Editing an antibody against an Actinomycetota nuclease

A tryptophan in a loop of the target, a nuclease from an Actinomycetota bacterium, lies among side chains from both halves of the starting antibody Fv.

Target: MMTKASAGLLMPSESDSPFTTFTWTGAARRPLTTARLLELTGHTPDTVVEVVDLQHFFRNVAYRQPWHDRQQARDVRKFERLLRVIERHLTDVQVYRVGTVRIDAYLVGRCGNDLTGLQTVLIET

Starting antibody: VH: QVQLVESGGGVVQPGRSLRLSCASSGFDSSKYLAHWVRQPPGKGLEWVAFINPKSNVKYYSDSVKGRFTISRDNSKNTVYLQMNSLRAEDTALYYCARHYLGPFSPHPRNYWGQGTLVTVSS VL: EIVLTQSPSSLSASVQDRVTITCRASQVVRFFLAWFQQKPGKAPKLLIYAASYLQSGVPSRFRGSGSGTDFTLTISSLQPEDFATYYCQQYGSAPLTFGGGTKVDIK

A model of the two together, with the target as the first chain:
Amino acid sequence: MMTKASAGLLMPSESDSPFTTFTWTGAARRPLTTARLLELTGHTPDTVVEVVDLQHFFRNVAYRQPWHDRQQARDVRKFERLLRVIERHLTDVQVYRVGTVRIDAYLVGRCGNDLTGLQTVLIET
Amino acid sequence: QVQLVESGGGVVQPGRSLRLSCASSGFDSSKYLAHWVRQPPGKGLEWVAFINPKSNVKYYSDSVKGRFTISRDNSKNTVYLQMNSLRAEDTALYYCARHYLGPFSPHPRNYWGQGTLVTVSS
Amino acid sequence: EIVLTQSPSSLSASVQDRVTITCRASQVVRFFLAWFQQKPGKAPKLLIYAASYLQSGVPSRFRGSGSGTDFTLTISSLQPEDFATYYCQQYGSAPLTFGGGTKVDIK
Repeated sequence: MMTKASAGLLMPSESDSPFTTFTWTGAARRPLTTARLLELTGHTPDTVVEVVDLQHFFRNVAYRQPWHDRQQARDVRKFERLLRVIERHLTDVQVYRVGTVRIDAYLVGRCGNDLTGLQTVLIET
Repeated sequence: QVQLVESGGGVVQPGRSLRLSCASSGFDSSKYLAHWVRQPPGKGLEWVAFINPKSNVKYYSDSVKGRFTISRDNSKNTVYLQMNSLRAEDTALYYCARHYLGPFSPHPRNYWGQGTLVTVSS
Repeated sequence: EIVLTQSPSSLSASVQDRVTITCRASQVVRFFLAWFQQKPGKAPKLLIYAASYLQSGVPSRFRGSGSGTDFTLTISSLQPEDFATYYCQQYGSAPLTFGGGTKVDIK
């Protein structure tokens, strides 16, 4: 469901990037801390992590803005659909932005005993 | 270093025209919304116009619509404001700004110049 | 056009006071509201975006809140460098608009 909803959709930043899905089997049995997130994703323990909510992460793409051209306005509907799919299938969703300049973004939610969601890359200078 | 430099301000009579320029350096300006914001002496901020990165979306405040035209040349990293039919109430310090608030990541970049003064007087 | 009404237009406060500034929009802007600080002779500086999110490099004593039409900027413990004029700006609908400003002076 999330794979199909995100297919062909690029998260814009200074360089646009696709979404990929992930599952961390059994990882929802313990609280997800930033230290645990860094372990699961293979980042060093001192890597900068910022946590934002799902609405904040999508605020510029899932809502019509005055500067949107026609293509961006069409993409709003695609991002709205993606949000509905995420919210339908996952609970307690948070976005973990890992790193600076090149940011690995993990949209992590709970599905039973597993942590699962979407990953993308942001370039922010 | 990021830098925005406005130029082209001056003293002009009502009804005349001026063209303001805003040159940028230290970042890829082609990805940014560009704005003009003005401030009459001793008064508050007034948004004037914006232009999106592709130049296919432009908006103007009601006070300048039909008289002012915003444009950009991404190859020169420069944004322009063509001001026609100037009026006394257009007297202000004109700021150029670049905002990375569009369809990109949650952390905006917000750069301002120091302004160029336009005085419209008879 | 969406009119933003700031209140108060000016205030006097002492260092370490809690300061609250309000901004009311004539129409719903959701969370698309920013707060700017401007000191005399300087360009505006972005403090808060998306109603409640702190811009990088801005001290945590600044807090934004609200949604829809009613918004608040709070400075929890005023510092000498915070004496300035503050503007709200909506970017949810074109034309973009600023509030009238709130001047914060030393008491």

That tryptophan is W67. Target residues carry no prefix, while H: and L: mark the antibody's heavy and light chains, each numbered sequentially. All structures and changes in binding here are computed, not measured. Each mutant is made from the baseline, the best design so far, and compared with it.

H:L101 in CDR-H3 and L:Y91 in CDR-L3 both rest against W67, and the leucine's backbone hydrogen-bonds to N60. Which way does binding move with H:L101->Q and L:Y91->R? It is predicted to move little either way. Both replacements still meet W67, and the glutamine hydrogen-bonds to N60. Long polar side chains can apparently cover the ring with their carbon stems. The baseline stays.

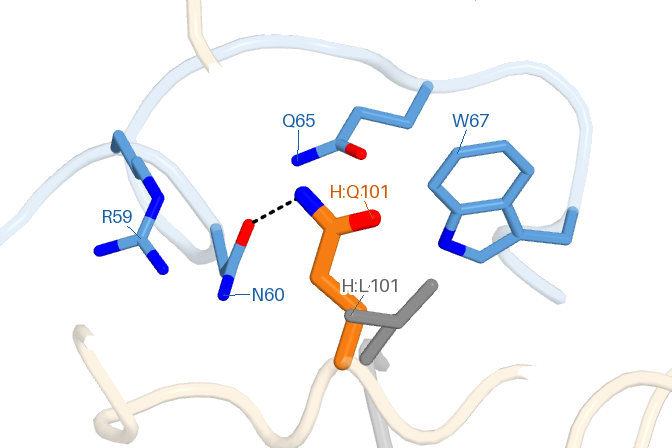
H:L101->Q beside R59, N60, Q65 and W67, with the old side chain gray, the new one orange and target residues blue. Here and below, any dashes link polar atoms that lie close in one sampled model; the text follows the consensus of the predictions, so the two can differ.

H:Y59 in CDR-H2 grazes P66, while H:P103 in CDR-H3 lies against P12 and V61. What happens to binding with H:Y59->F and H:P103->T? It is expected to stay put, and neither edit is kept. The phenylalanine remains marginal. The threonine meets M11, N60 and V61 and hydrogen-bonds to the P12 backbone, perhaps only making up for the proline's lost rigidity.

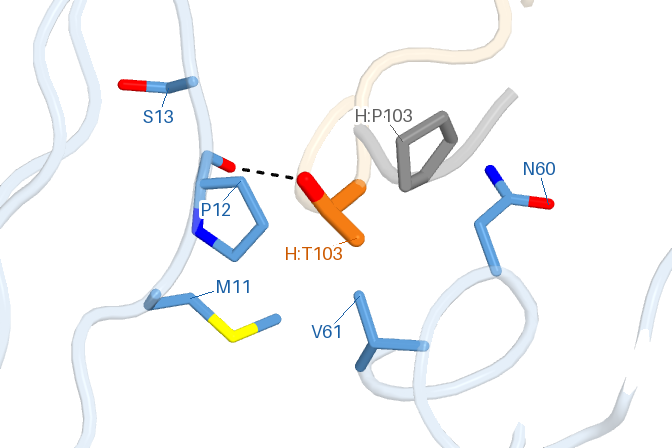
H:P103->T with M11, P12, S13, N60 and V61, the old binder overlaid on the new pose.

H:L33 in CDR-H1 leans on W67. Is H:L33->W, together with H:Y59->I at the edge of P66, an improvement or a regression? A large predicted regression, so both are dropped. The new tryptophan touches W67 and the isoleucine reaches P66, but H:F50 loses P66. Extra bulk may disturb the fit around this loop, though either edit could be responsible.

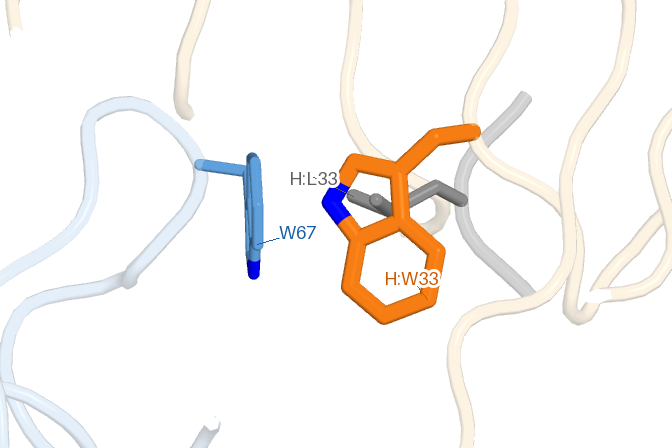
H:L33->W beside the target's W67.

H:F50 in CDR-H2 covers P66 and W67, and L:F32 in CDR-L1 contacts Y63 and Q65. Do H:F50->A and L:F32->Y make the antibody less effective? No, it is modelled as about equally effective, and the baseline stands. The alanine loses contact, but H:Y59 takes up P66 and W67. The new tyrosine adds hydrogen bonds to Q65 and the R59 backbone, so gains may offset the loss.

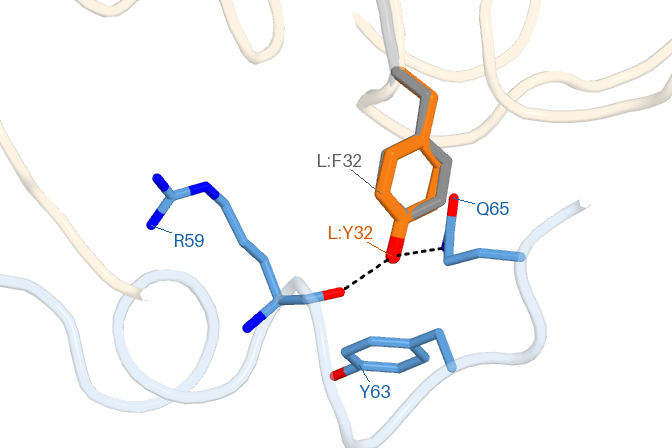
L:F32->Y among R59, Y63 and Q65.

H:G102 in CDR-H3 hydrogen-bonds to N60 through its backbone, and L:L96 in CDR-L3 brushes P66. Do H:G102->A and L:L96->F undermine the baseline? Yes, severely in the prediction, and they are discarded. The N60 bond survives and the phenylalanine presses on P66, but H:F50 leaves P66, H:N56 loses its hydrogen bond to D69, and L:F31 leaves Q55. Crowding at P66 may shift the antibody, although neither edit is tested alone.

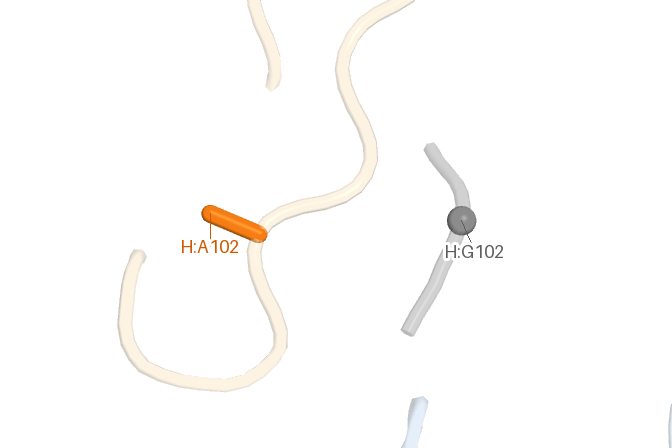
H:G102->A, the old binder overlaid on the new pose, with no target residue near enough to draw.

H:L33 and H:L101 both contact W67, and the latter also bonds to N60. Does a mutant with H:L33->D and H:L101->F gain or lose affinity? It loses predicted affinity and is set aside. The aspartate hardly reaches W67, the phenylalanine keeps W67 without the N60 bond, and H:F50 again loses P66. A short, charged side chain is plausibly a poor partner for the tryptophan ring.

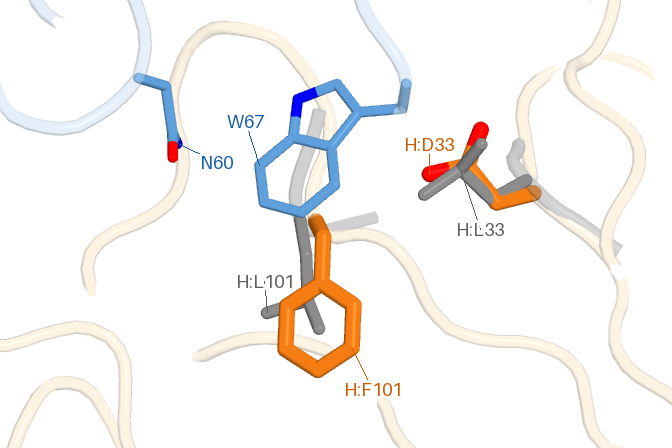
H:L101->F and H:L33->D with N60 and W67.

H:P108 in CDR-H3 has no lasting contact, and the framework residue L:Y49 skims H56 and R59. In which direction do H:P108->E and L:Y49->V send binding? Upward, by prediction, and this mutant becomes the baseline. The glutamate forms a salt bridge with R59, H:P106 gains E50, and the valine only grazes H56. The new charge pair is the likeliest explanation.

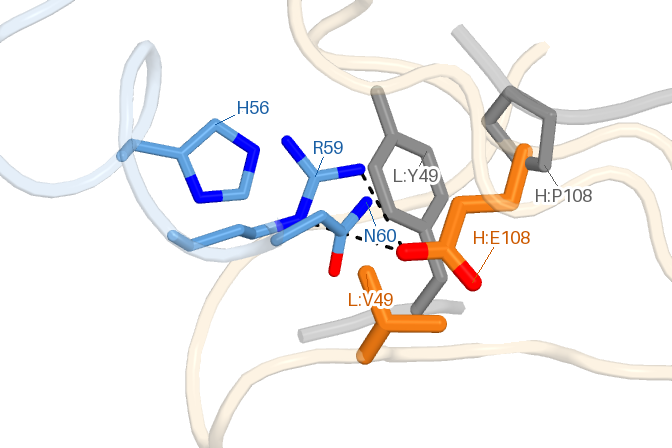
L:Y49->V and H:P108->E with H56, R59 and N60.

H:S105 in CDR-H3 makes a backbone hydrogen bond to R59, and L:F31 in CDR-L1 spans Q55, R59 and Y63. What becomes of binding with H:S105->F and L:F31->R? It is expected to go down, so the baseline holds. The phenylalanine finds V52 but gives up the R59 bond, while the arginine has no stable partner. H:F104 also trades M11, P12 and F57 for E124. Lost aromatic packing and a displaced CDR-H3 could both contribute.

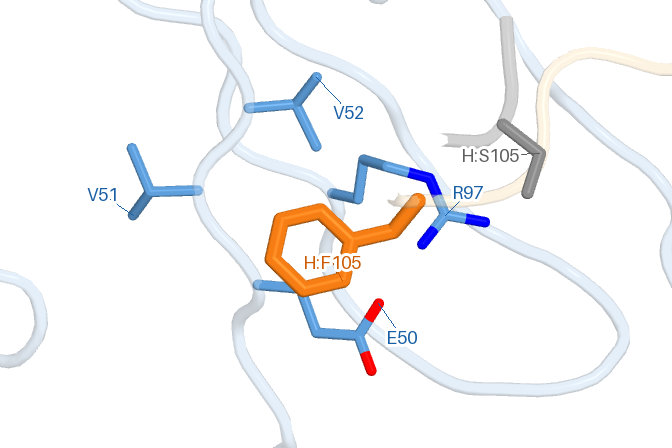
H:S105->F with E50, V51, V52 and R97, the old binder overlaid on the new pose.

H:G102 now only brushes R59 and N60, as L:V49 does H56. Is H:G102->S with the reversal L:V49->Y an improvement or a regression? A predicted improvement, and both edits enter the baseline. The serine's backbone bonds to N60 and the tyrosine settles against H56. H:H107 gains E50 and a backbone bond to R59, while H:N52 bonds to the W67 backbone. Serine may steady the loop, and tyrosine reaches farther than valine, but their shares cannot be separated.

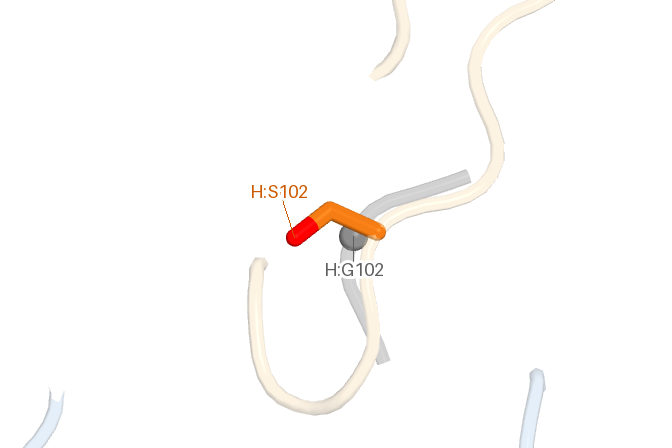
H:G102->S, with no target residue close enough to show.

L:G92 and L:S93 in CDR-L3 lie at the fringe of P66. Do L:G92->A and L:S93->A render the antibody less effective? No, computed binding is about equal, and the baseline is unchanged. Both alanines only skim P66, with L:A92 also grazing R64, so they probably bury too little surface to matter.

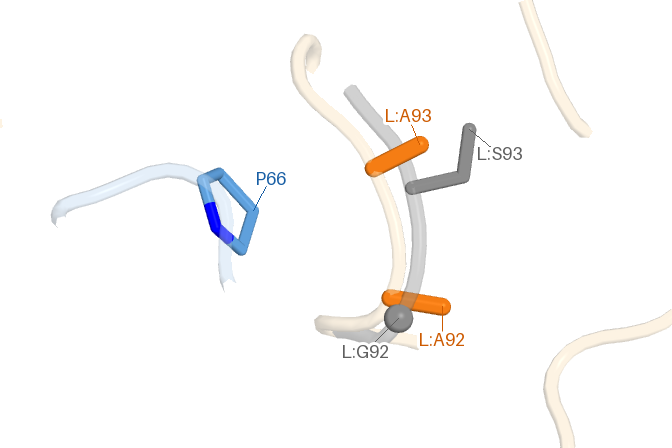
L:G92->A and L:S93->A near P66.

In this baseline, H:P103 lightly touches V61 and E124. H:F104 nestles among F57, F58, V61, F79 and L122, its backbone bonded to R97. Do H:P103->H and H:F104->L undermine this arrangement? Yes, predicted binding weakens, and neither is kept. The histidine meets P12, N60 and V61. The leucine retains the R97 bond but lies against S13, away from the hydrophobic pocket, and H:H107 loses its R59 bond. Vacating the pocket is the likely cost, though either edit could cause it.

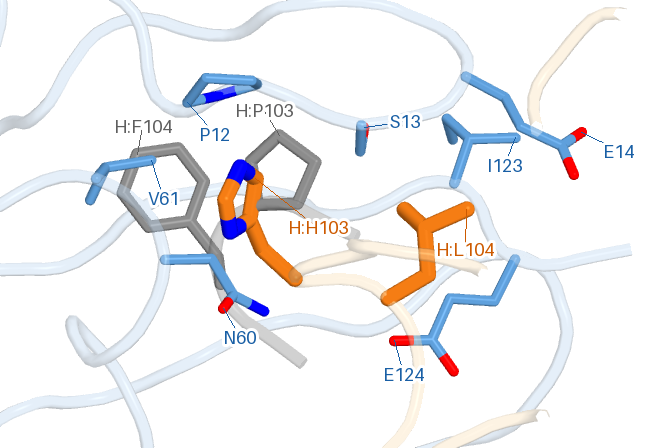
H:F104->L and H:P103->H with P12, S13, E14, N60, V61, I123 and E124, the old binder overlaid on the new pose.

H:N110 in CDR-H3 has no regular partner on the target, and L:G92 just reaches P66. Is affinity gained or lost with H:N110->S and L:G92->A? Neither, as modelled, so the baseline remains. The serine stays out of contact and the alanine brushes R64 and P66, suggesting that both positions are peripheral.

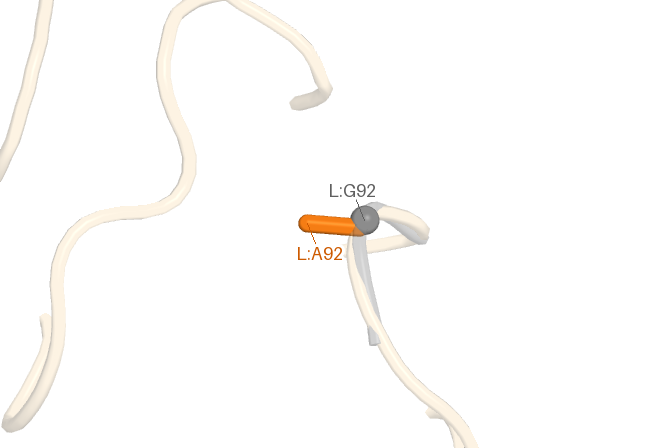
L:G92->A, with no target residue within drawing distance.

H:K54 in CDR-H2 forms a salt bridge with D69, as H:E108 does with R59. Which way does binding go with H:K54->I and H:E108->R? Sharply downward in the prediction, and both are rejected. The isoleucine scarcely meets D69, and the arginine holds no contact. H:F104 also loses V61 and F79, and H:H107 its R59 bond. Removing both charge pairs, perhaps with added repulsion from R59, probably loosens the wider interface.

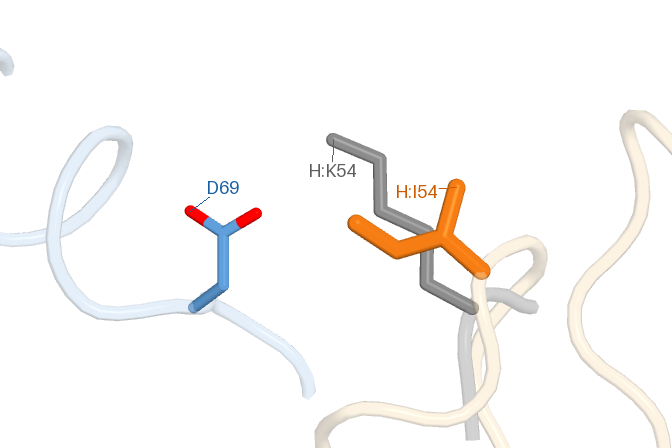
H:K54->I beside D69.

H:L101 rests on W67, and L:S93 grazes P66. Do H:L101->Y and L:S93->A undermine the baseline? No, the mutant keeps pace in predicted binding without replacing it. The tyrosine contacts W67 and N60, and the alanine stays marginal. H:E108 gains a hydrogen bond to N60, but backbone bonds from H:P106 to H56 and H:H107 to R59 disappear, so the changes may cancel.

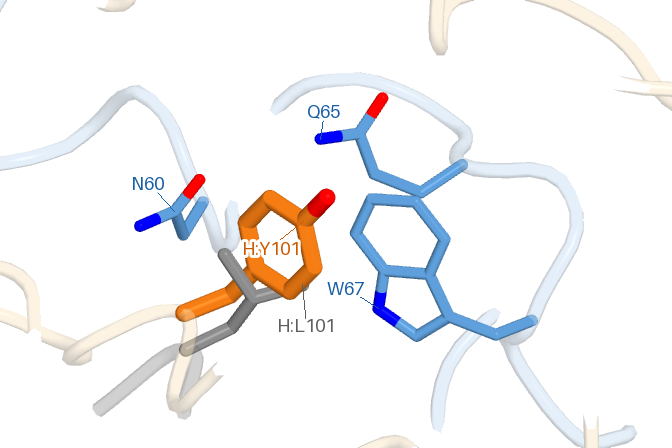
H:L101->Y with N60, Q65 and W67.

H:S105 holds R59 through its backbone, and H:E108 holds it by charge. Are H:S105->D and H:E108->P an improvement or a regression? A large computed regression, and they are not adopted. The proline forfeits the salt bridge. The aspartate makes backbone bonds to R59 and E124 but brings its negative charge close to E124, while H:P106 and H:H107 shed contacts. Lost attraction and new repulsion probably add together.

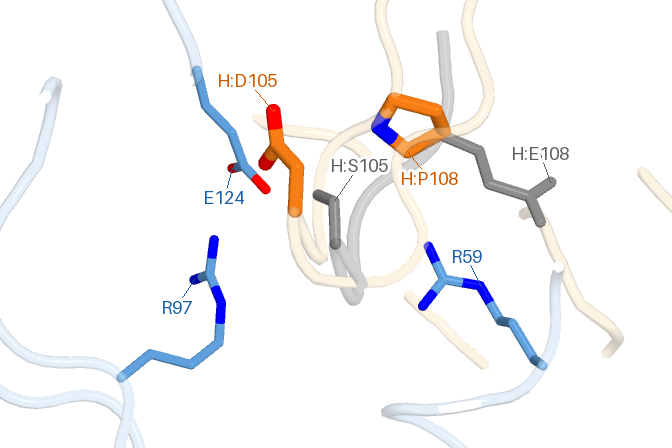
H:S105->D and H:E108->P with R59, R97 and E124.

The best design overall carries H:G102->S and H:P108->E, with L:Y49 restored, and is predicted to bind better than the start through a confidently modelled interface.

Its sequence: VH: QVQLVESGGGVVQPGRSLRLSCASSGFDSSKYLAHWVRQPPGKGLEWVAFINPKSNVKYYSDSVKGRFTISRDNSKNTVYLQMNSLRAEDTALYYCARHYLSPFSPHERNYWGQGTLVTVSS VL: EIVLTQSPSSLSASVQDRVTITCRASQVVRFFLAWFQQKPGKAPKLLIYAASYLQSGVPSRFRGSGSGTDFTLTISSLQPEDFATYYCQQYGSAPLTFGGGTKVDIK

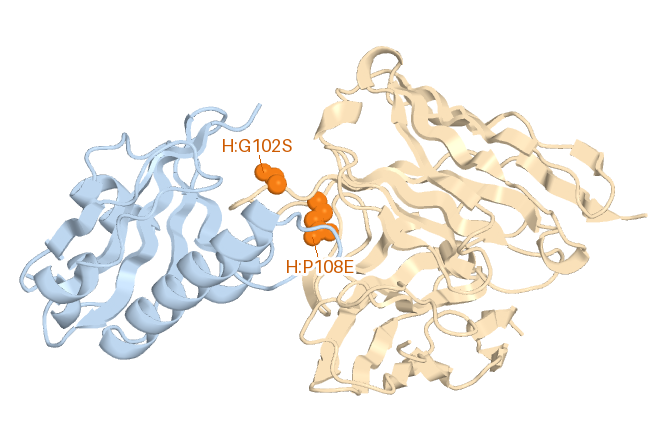
The whole final complex, with the target pale blue, the antibody pale orange and side chains that differ from the start as orange spheres.

The predictions favor a binder that fills the pocket of F57, F58, V61, F79 and L122 with an aromatic ring at H:F104. They also favor complementary charges, with H:E108 facing R59 and H:K54 facing D69. Small serines at H:S102 and H:S105 suit a CDR-H3 whose backbone bonds to N60 and R59. In the light chain, the rings of L:F31 and L:F32 cover Y63, and L:Y49 and L:Y53 cover H56.

Around W67, the models prefer a snug, largely nonpolar lining from H:L33, H:F50, H:V57, H:L101 and L:Y91, with some latitude at H:F50, H:L101 and L:Y91. Since the edits come in pairs, the cautions are inferences: avoid bulk or charge at H:L33, crowding at P66, an acid beside E124, and giving up the salt bridges or the rings of H:F104 and L:F31.